Biochemist: The target is a DUF6378 domain-containing protein: MAEHEREQVLREAITLIVGDRNIDYGDPYEDFSLTADLWHSYLTRITERRGNLVIEPHDVAIMMALLKVSRLSWTPNKKDHWVDIAGYIGCGWDCVTRDNPSTARSTNESIPK

The starting minibinder is: ELIFRIDIDSANPFIQDAALELFDIFIMIYGGDDYEIEAYLYDDDDDDDDDDEYLILIMERDGNTARLIFKLKNDDDDDQ

The predicted pose of the binder on its target:
Amino acid sequence: MAEHEREQVLREAITLIVGDRNIDYGDPYEDFSLTADLWHSYLTRITERRGNLVIEPHDVAIMMALLKVSRLSWTPNKKDHWVDIAGYIGCGWDCVTRDNPSTARSTNESIPK
Amino acid sequence: ELIFRIDIDSANPFIQDAALELFDIFIMIYGGDDYEIEAYLYDDDDDDDDDDEYLILIMERDGNTARLIFKLKNDDDDDQ
Repeated sequence: MAEHEREQVLREAITLIVGDRNIDYGDPYEDFSLTADLWHSYLTRITERRGNLVIEPHDVAIMMALLKVSRLSWTPNKKDHWVDIAGYIGCGWDCVTRDNPSTARSTNESIPK
Repeated sequence: ELIFRIDIDSANPFIQDAALELFDIFIMIYGGDDYEIEAYLYDDDDDDDDDDEYLILIMERDGNTARLIFKLKNDDDDDQ
């Protein structure tokens, strides 16, 4: 009951951010069970490795790709999922190289002095 | 504690869309029946702090807390 008011505040905040956008999660609702498992594993590892609790833009791309992998476990013949995964992965790498240009250096940084 | 900091002012529109979808799904997964969830706006205390506003989501389960922080646009939100 009281959760309804908190949900309402959250929906207002989402509307301000999303601008009246609908999100299609697909139809079966249980696809979120696998998504949650994948996200928990990923979030646990990055929190442990980084020593902080901050999600960066490339992490968003990775988590959304994991959502689409979860969709593929039910509907591997749905091309939209494959296309979305590829887009998120490419976008994630773009985010990594913008935020930390030295991360991309390892492909060229094997030259001794 | 897990904190999601997502910069909505990012120049990458795919990441902006992804962050909003992630936020919605994250709430649906972690804020369903079994989790406490609170959402509120937070004003950052900087020199021009009235310009920075954050949406903070706190989810709690079994002694673990996760925070999702969205940086919002610089808007005057006094509603009149």

Structural biologist: Every structure and outcome here comes from computational prediction, and no binding has been measured.

Biochemist: True or false: Phe4→Val with Arg5→Leu would boost the binder's predicted affinity.

Structural biologist: False; it goes down. The changes remove an aromatic ring from a loop and a charge from the first strand. Neither design docks convincingly, so contacts can't explain the drop. The start remains our reference, the best design so far.

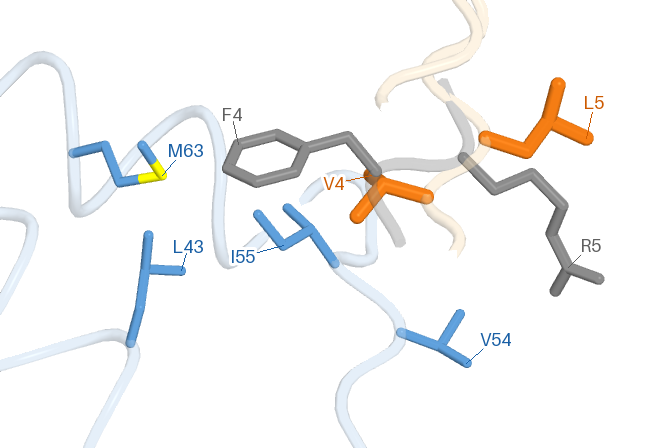
Binder changes Phe4→Val and Arg5→Leu near target Leu43, Val54, Ile55 and Met63, with old side chains gray, new ones orange and target residues blue. Dashes in these pictures mark polar contacts in a single prediction; the text follows the consensus of the predictions, so the two can differ.

Biochemist: Suppose someone swaps in Ala19→Asp and Leu55→Asn. Is that an upgrade?

Structural biologist: No, a predicted downgrade. Both replace nonpolar side chains with polar ones, in the binder's helix and third strand. That might disturb its fold, but there is still no reliable placement to interpret.

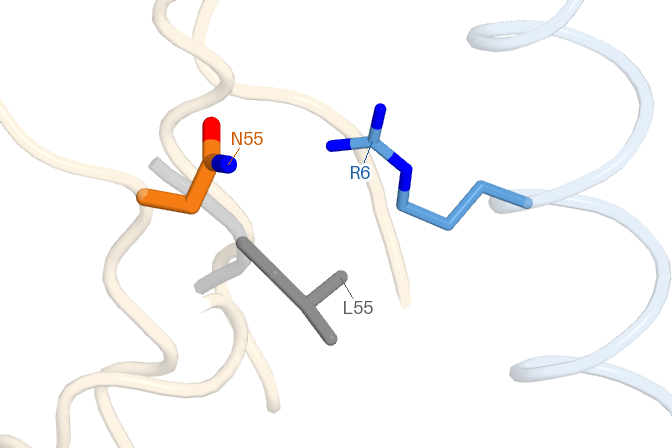
Binder change Leu55→Asn with target Arg6.

Biochemist: Would Gly31→Lys plus Ile37→Val be a gain or a loss?

Structural biologist: A loss in predicted binding. The helix acquires a positive charge and the second strand gives up a methyl group. With the docking uncertain before and after, the cause is unclear.

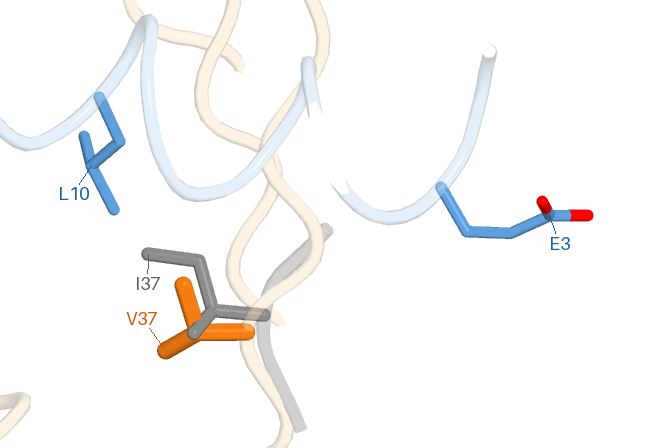
Binder change Ile37→Val with target Glu3 and Leu10.

Biochemist: Would a variant with Asp9→Tyr and Ser10→Thr outcompete the reference?

Structural biologist: Plausibly it would: predicted binding improves, and a credible binding mode emerges. In the loop after the binder's first strand, Thr10 rests against target Pro57, which Tyr9 just grazes. A ring and an extra methyl may suit that nonpolar proline, though I can't divide the credit. This becomes the reference.

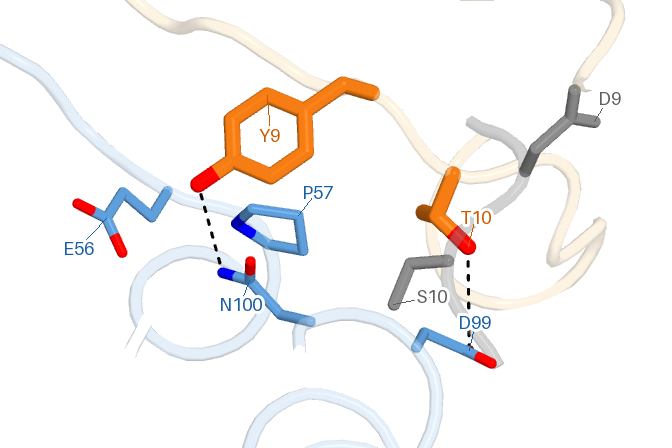
Binder changes Asp9→Tyr and Ser10→Thr with target Glu56, Pro57, Asp99 and Asn100.

Biochemist: If the binder carried Asp17→Glu and Ile25→Thr, would it hold on more firmly?

Structural biologist: No, less firmly in the prediction, and its placement becomes uncertain. In the reference helix, Asp17 touches target Ile23 and forms a salt bridge with target Arg21, while Ile25 nestles against target Gly26, Phe32, Trp39 and Leu67. Glutamate keeps the charge but reaches farther; threonine brings a hydroxyl to a greasy patch. Either could hurt.

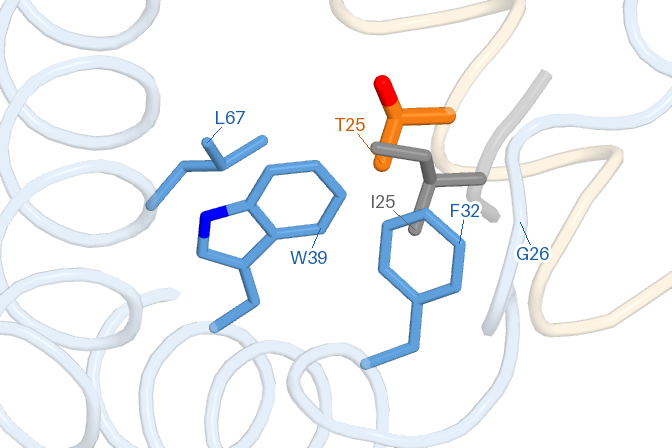
Binder change Ile25→Thr with target Gly26, Phe32, Trp39 and Leu67.

Biochemist: True or false: Ile3→Leu, Leu41→Val and Leu57→Phe together would raise predicted affinity.

Structural biologist: False; it falls sharply, with no dependable docking. Binder Ile3 only brushes target Leu53, but the strand residues Leu41 and Leu57 lean on target Ile17 and Leu10, respectively. All three replacements are hydrophobic, so shape may be the trouble, at the interface or within the binder.

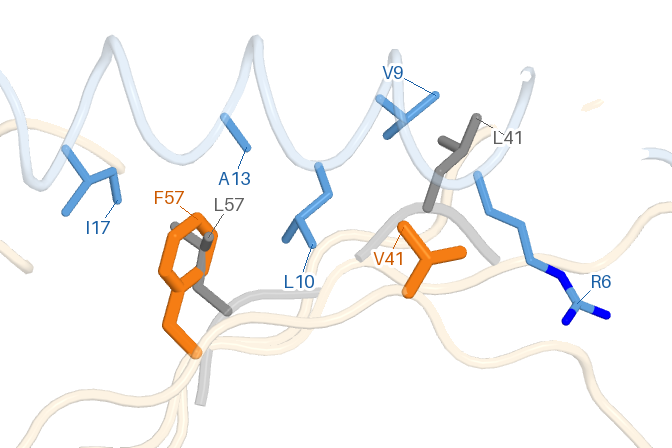
Binder changes Leu57→Phe and Leu41→Val with target Leu10, Ala13 and Ile17.

Biochemist: Suppose we put in Tyr9→Lys and Ile29→Glu. Would binding be upgraded?

Structural biologist: No, the model gives a large downgrade and can't place the binder securely. Besides removing the ring near target Pro57, this trial replaces helix residue Ile29, which sits against target Phe32, Ala36 and Trp39. A carboxylate would probably pay heavily for shedding water there.

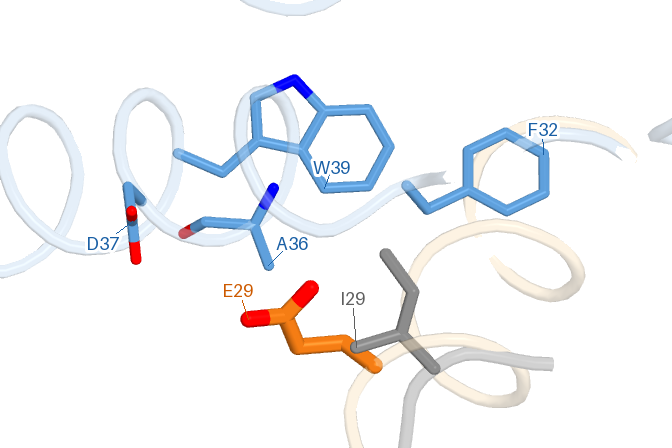
Binder change Ile29→Glu, overlaid on the reference pose, with target Phe32, Ala36 and Trp39.

Biochemist: Gain or loss for Gln16→Met, Ala18→Val and Glu21→Tyr?

Structural biologist: A large predicted loss, leaving no clear binding mode. In the reference helix, Gln16 hydrogen-bonds to target Arg21, Ala18 skims target Val60, Met64 and Tyr88, and Glu21 lies against target Asp24 and Met64. Methionine gives up the hydrogen-bonding amide, and the two bulkier residues may crowd the interface.

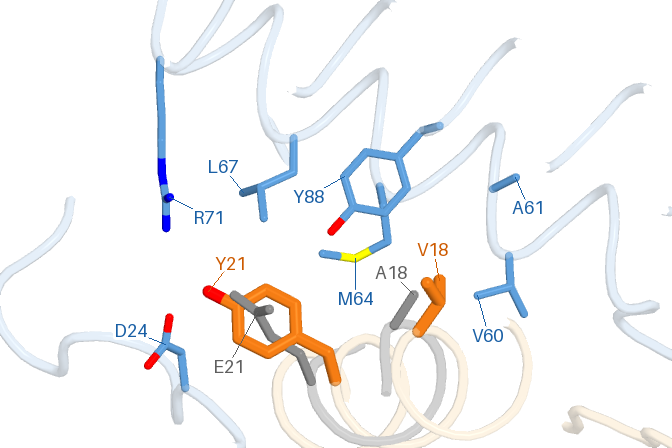
Binder changes Glu21→Tyr and Ala18→Val, overlaid on the reference pose, with target Asp24, Val60, Met64 and Tyr88.

Biochemist: Would the Asp24→Ile, Leu41→Ala variant beat the reference to the target?

Structural biologist: Plausibly not; it is predicted to lose, and its position is unresolved. Binder helix residue Asp24 contacts target Tyr25 and hydrogen-bonds to the backbone of target Gly26, a bond isoleucine's side chain cannot make. Alanine may also be too short to reach target Ile17 as binder Leu41 does.

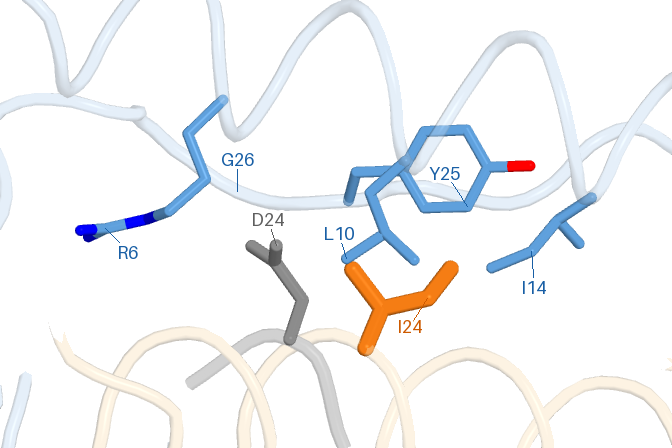
Binder change Asp24→Ile with target Tyr25 and Gly26.

Biochemist: With Leu2→Arg, Tyr9→His and Phe26→Leu, would the grip be firmer?

Structural biologist: No, much weaker by prediction, with no trustworthy placement. The original residues make only glancing contacts: binder Leu2 with target Leu53, Tyr9 with target Pro57, and Phe26 with target Trp39. Those hardly account for so large a drop.

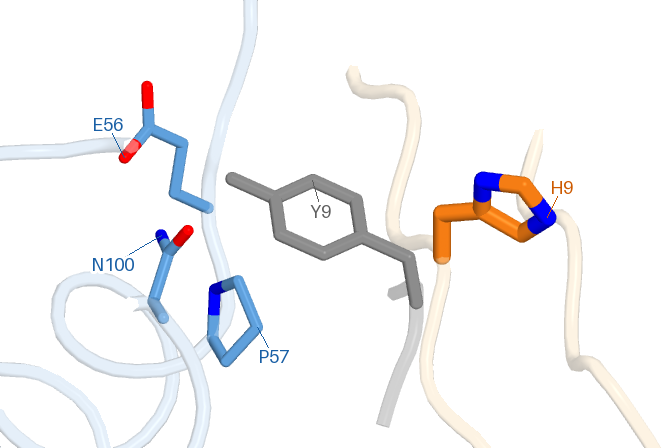
Binder change Tyr9→His, overlaid on the reference pose, with target Glu56, Pro57 and Asn100.

Biochemist: True or false: Tyr9→Asn, Leu22→Phe and Tyr30→Ala would increase predicted affinity.

Structural biologist: False; it drops steeply and the docking becomes unreliable. Binder Leu22 points from the helix into target Trp39, Val60, Met63 and Met64, where phenylalanine may be too bulky. The binder also loses the tyrosines that brush target Pro57 and Ala36. Lysine, histidine and asparagine at position 9 have all fared badly, but always alongside other changes.

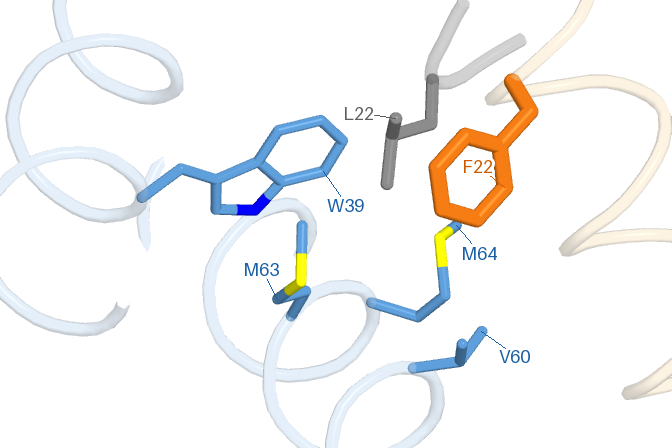
Binder change Leu22→Phe with target Trp39, Val60, Met63 and Met64.

Biochemist: Suppose the helix takes Ile15→Val, Ala18→Phe and Ile27→Asp. An upgrade?

Structural biologist: No, a major predicted downgrade, without a settled pose. Binder Ile15 covers target Pro57, Cys91 and Cys95, and valine offers less surface. Binder Ile27 has no consistent target contact. Both larger replacements for binder Ala18 have now appeared in much poorer variants, hinting at limited room beside target Val60, Met64 and Tyr88.

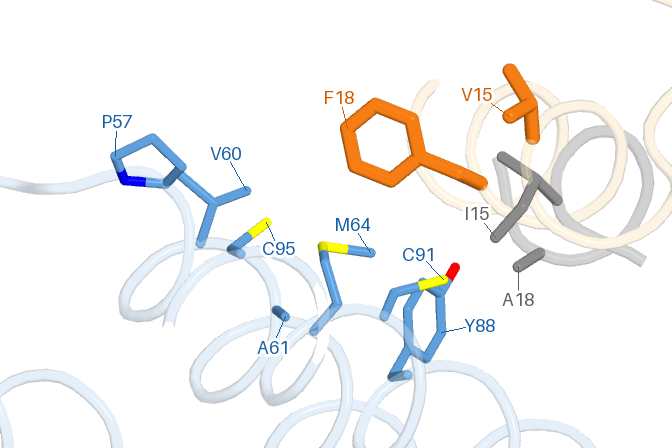
Binder changes Ala18→Phe and Ile15→Val with target Pro57, Val60, Met64, Tyr88, Cys91 and Cys95.

Biochemist: Is Phe4→Leu with Ile6→Asp a gain or a loss?

Structural biologist: A heavy loss in the prediction, and the binder has no clear position. In the reference, Phe4 meets target Leu43, and Ile6, in the first strand, meets target Ile55. Leucine at least stays hydrophobic, whereas aspartate is a poor partner for isoleucine and a poor strand former. I suspect the aspartate, though this trial doesn't isolate it.

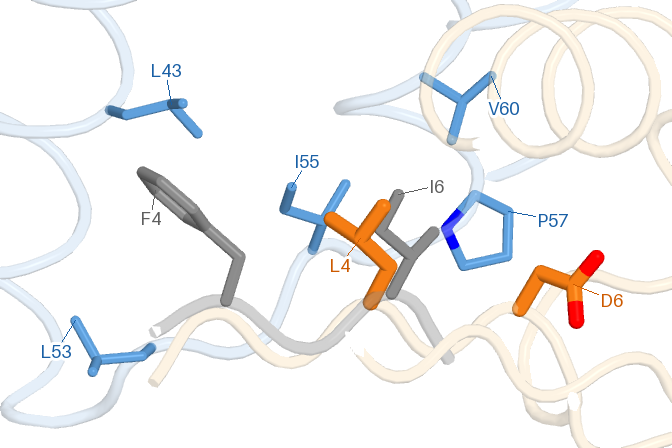
Binder changes Phe4→Leu and Ile6→Asp, overlaid on the reference pose, with target Leu43 and Ile55.

Biochemist: Would Ala11→Lys, Leu22→Val and Asp33→Lys together outcompete the reference?

Structural biologist: Plausibly yes, by a wide predicted margin. Binder Val22 keeps leucine's contacts with target Trp39, Met63 and Met64, but no longer reaches Val60. The binder shifts, and its Tyr9 now also lies against target Asp99. It gives up the contacts of its Phe4 with target Leu43 and its Leu20 with target Ile23, plus the hydrogen bond from its Gln16 to target Arg21.

Biochemist: Which change is responsible?

Structural biologist: I can't separate them. The smaller valine may let the helix seat better, which would fit the poor showing with phenylalanine. Loop positions 11 and 33 make no lasting target contact before or after, but the lysines could act indirectly by offsetting the binder's strong negative charge. All three carry forward into the new reference.

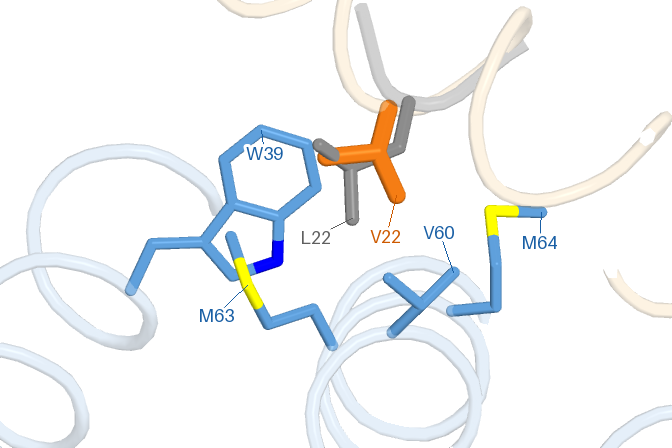
Binder change Leu22→Val with target Trp39, Val60, Met63 and Met64.

Biochemist: Given Ile8→Ala, Ile25→Thr and Ile37→Val, would the binder hold more tightly?

Structural biologist: No, far less tightly in the model. In the first strand, Ile8 presses on target Pro57, whereas alanine only grazes it and target Ile55 and Val60. Binder Thr25 still meets target Phe32, Trp39 and Leu67, though with a more polar surface, and position 37 has no regular target contact either way.

The pose moves: binder Phe4 picks up target Leu53, and binder Ile15 picks up target Val60 and Ala61. However, binder Arg5 loses its backbone hydrogen bond to target Leu53, and binder Tyr9 leaves target Asp99. The new contacts apparently don't compensate.

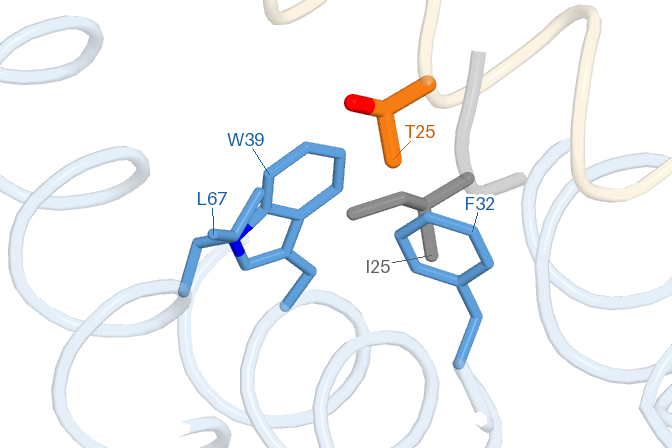
Binder change Ile25→Thr, with the reference overlaid on the variant's pose, beside target Phe32, Trp39 and Leu67.

Biochemist: True or false: Phe14→Met with Gly31→Lys would lift predicted affinity.

Structural biologist: False; it declines sharply, and the placement becomes doubtful. Binder helix residue Phe14 lies against target Tyr88 and Cys91, and flexible methionine may not replace that flat ring. Binder Gly31 makes no persistent target contact, but lysine there could alter the end of the helix.

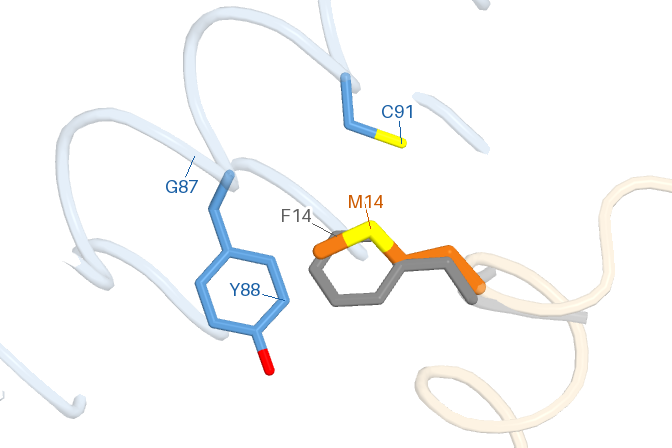
Binder change Phe14→Met, overlaid on the reference pose, with target Gly87, Tyr88 and Cys91.

Biochemist: Suppose we swap in Phe14→Tyr, Leu20→Tyr and Leu57→Asn. Would that be an upgrade?

Structural biologist: No, a severe predicted downgrade, with no convincing docking. Tyrosine keeps the ring at binder position 14 but adds a hydroxyl that may not fit beside target Tyr88 and Cys91. Binder Leu20 and Leu57 both touch target Ala13, so a bulkier ring and a polar amide could spoil that packing too.

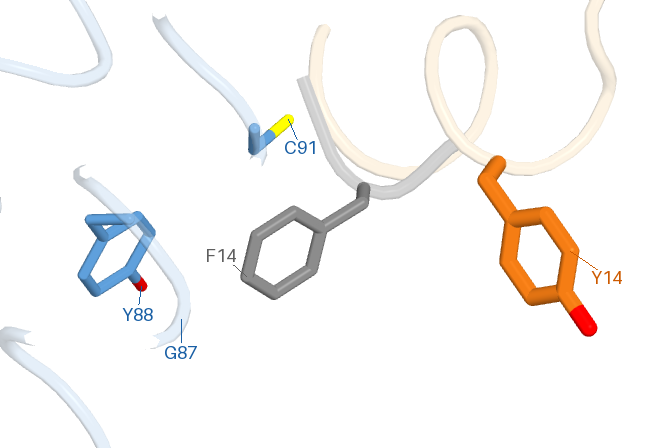
Binder change Phe14→Tyr, overlaid on the reference pose, with target Gly87, Tyr88 and Cys91.

Biochemist: Which design is best overall?

Structural biologist: The one carrying Asp9→Tyr, Ser10→Thr, Ala11→Lys, Leu22→Val and Asp33→Lys. It is predicted to bind far better than the start, with a confidently modelled interface. Its sequence is: ELIFRIDIYTKNPFIQDAALEVFDIFIMIYGGKDYEIEAYLYDDDDDDDDDDEYLILIMERDGNTARLIFKLKNDDDDDQ

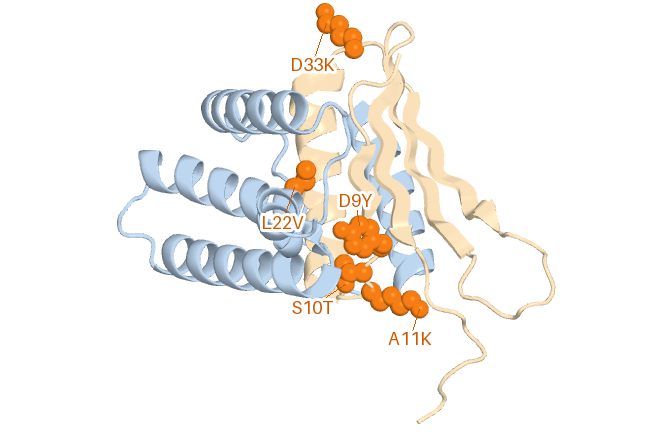
The final complex, with the target pale blue, the binder pale orange and side chains that differ from the start as orange spheres.

Biochemist: What does this target want from a binder?

Structural biologist: The predictions favor a hydrophobic helix face beside a paired strand. In the strand, binder Arg5 and Asp7 hydrogen-bond through their backbones to target Ile55, and Arg5 also to target Leu53. Binder Phe4 and Ile6 cover that same Ile55, while Ile8, Tyr9 and Thr10 offer nonpolar surface to target Pro57.

Along the helix, they favor phenylalanine at 14 against target Tyr88 and Cys91, isoleucine at 15 against target Pro57, Cys91 and Cys95, small residues at 18 and 19, and compact valine at 22 against target Trp39, Met63 and Met64. Binder Ile25, Met28 and Ile29 supply hydrophobic cover around target Phe32, and binder Leu20 and Leu57 meet target Ala13.

Because every trial combines changes, the cautions are inferences: avoid charged or polar side chains at binder positions 6, 25, 29 and 57, extra bulk at 18 and 22, trimming Ile8 or Ile15, and replacing Tyr9 or Phe14.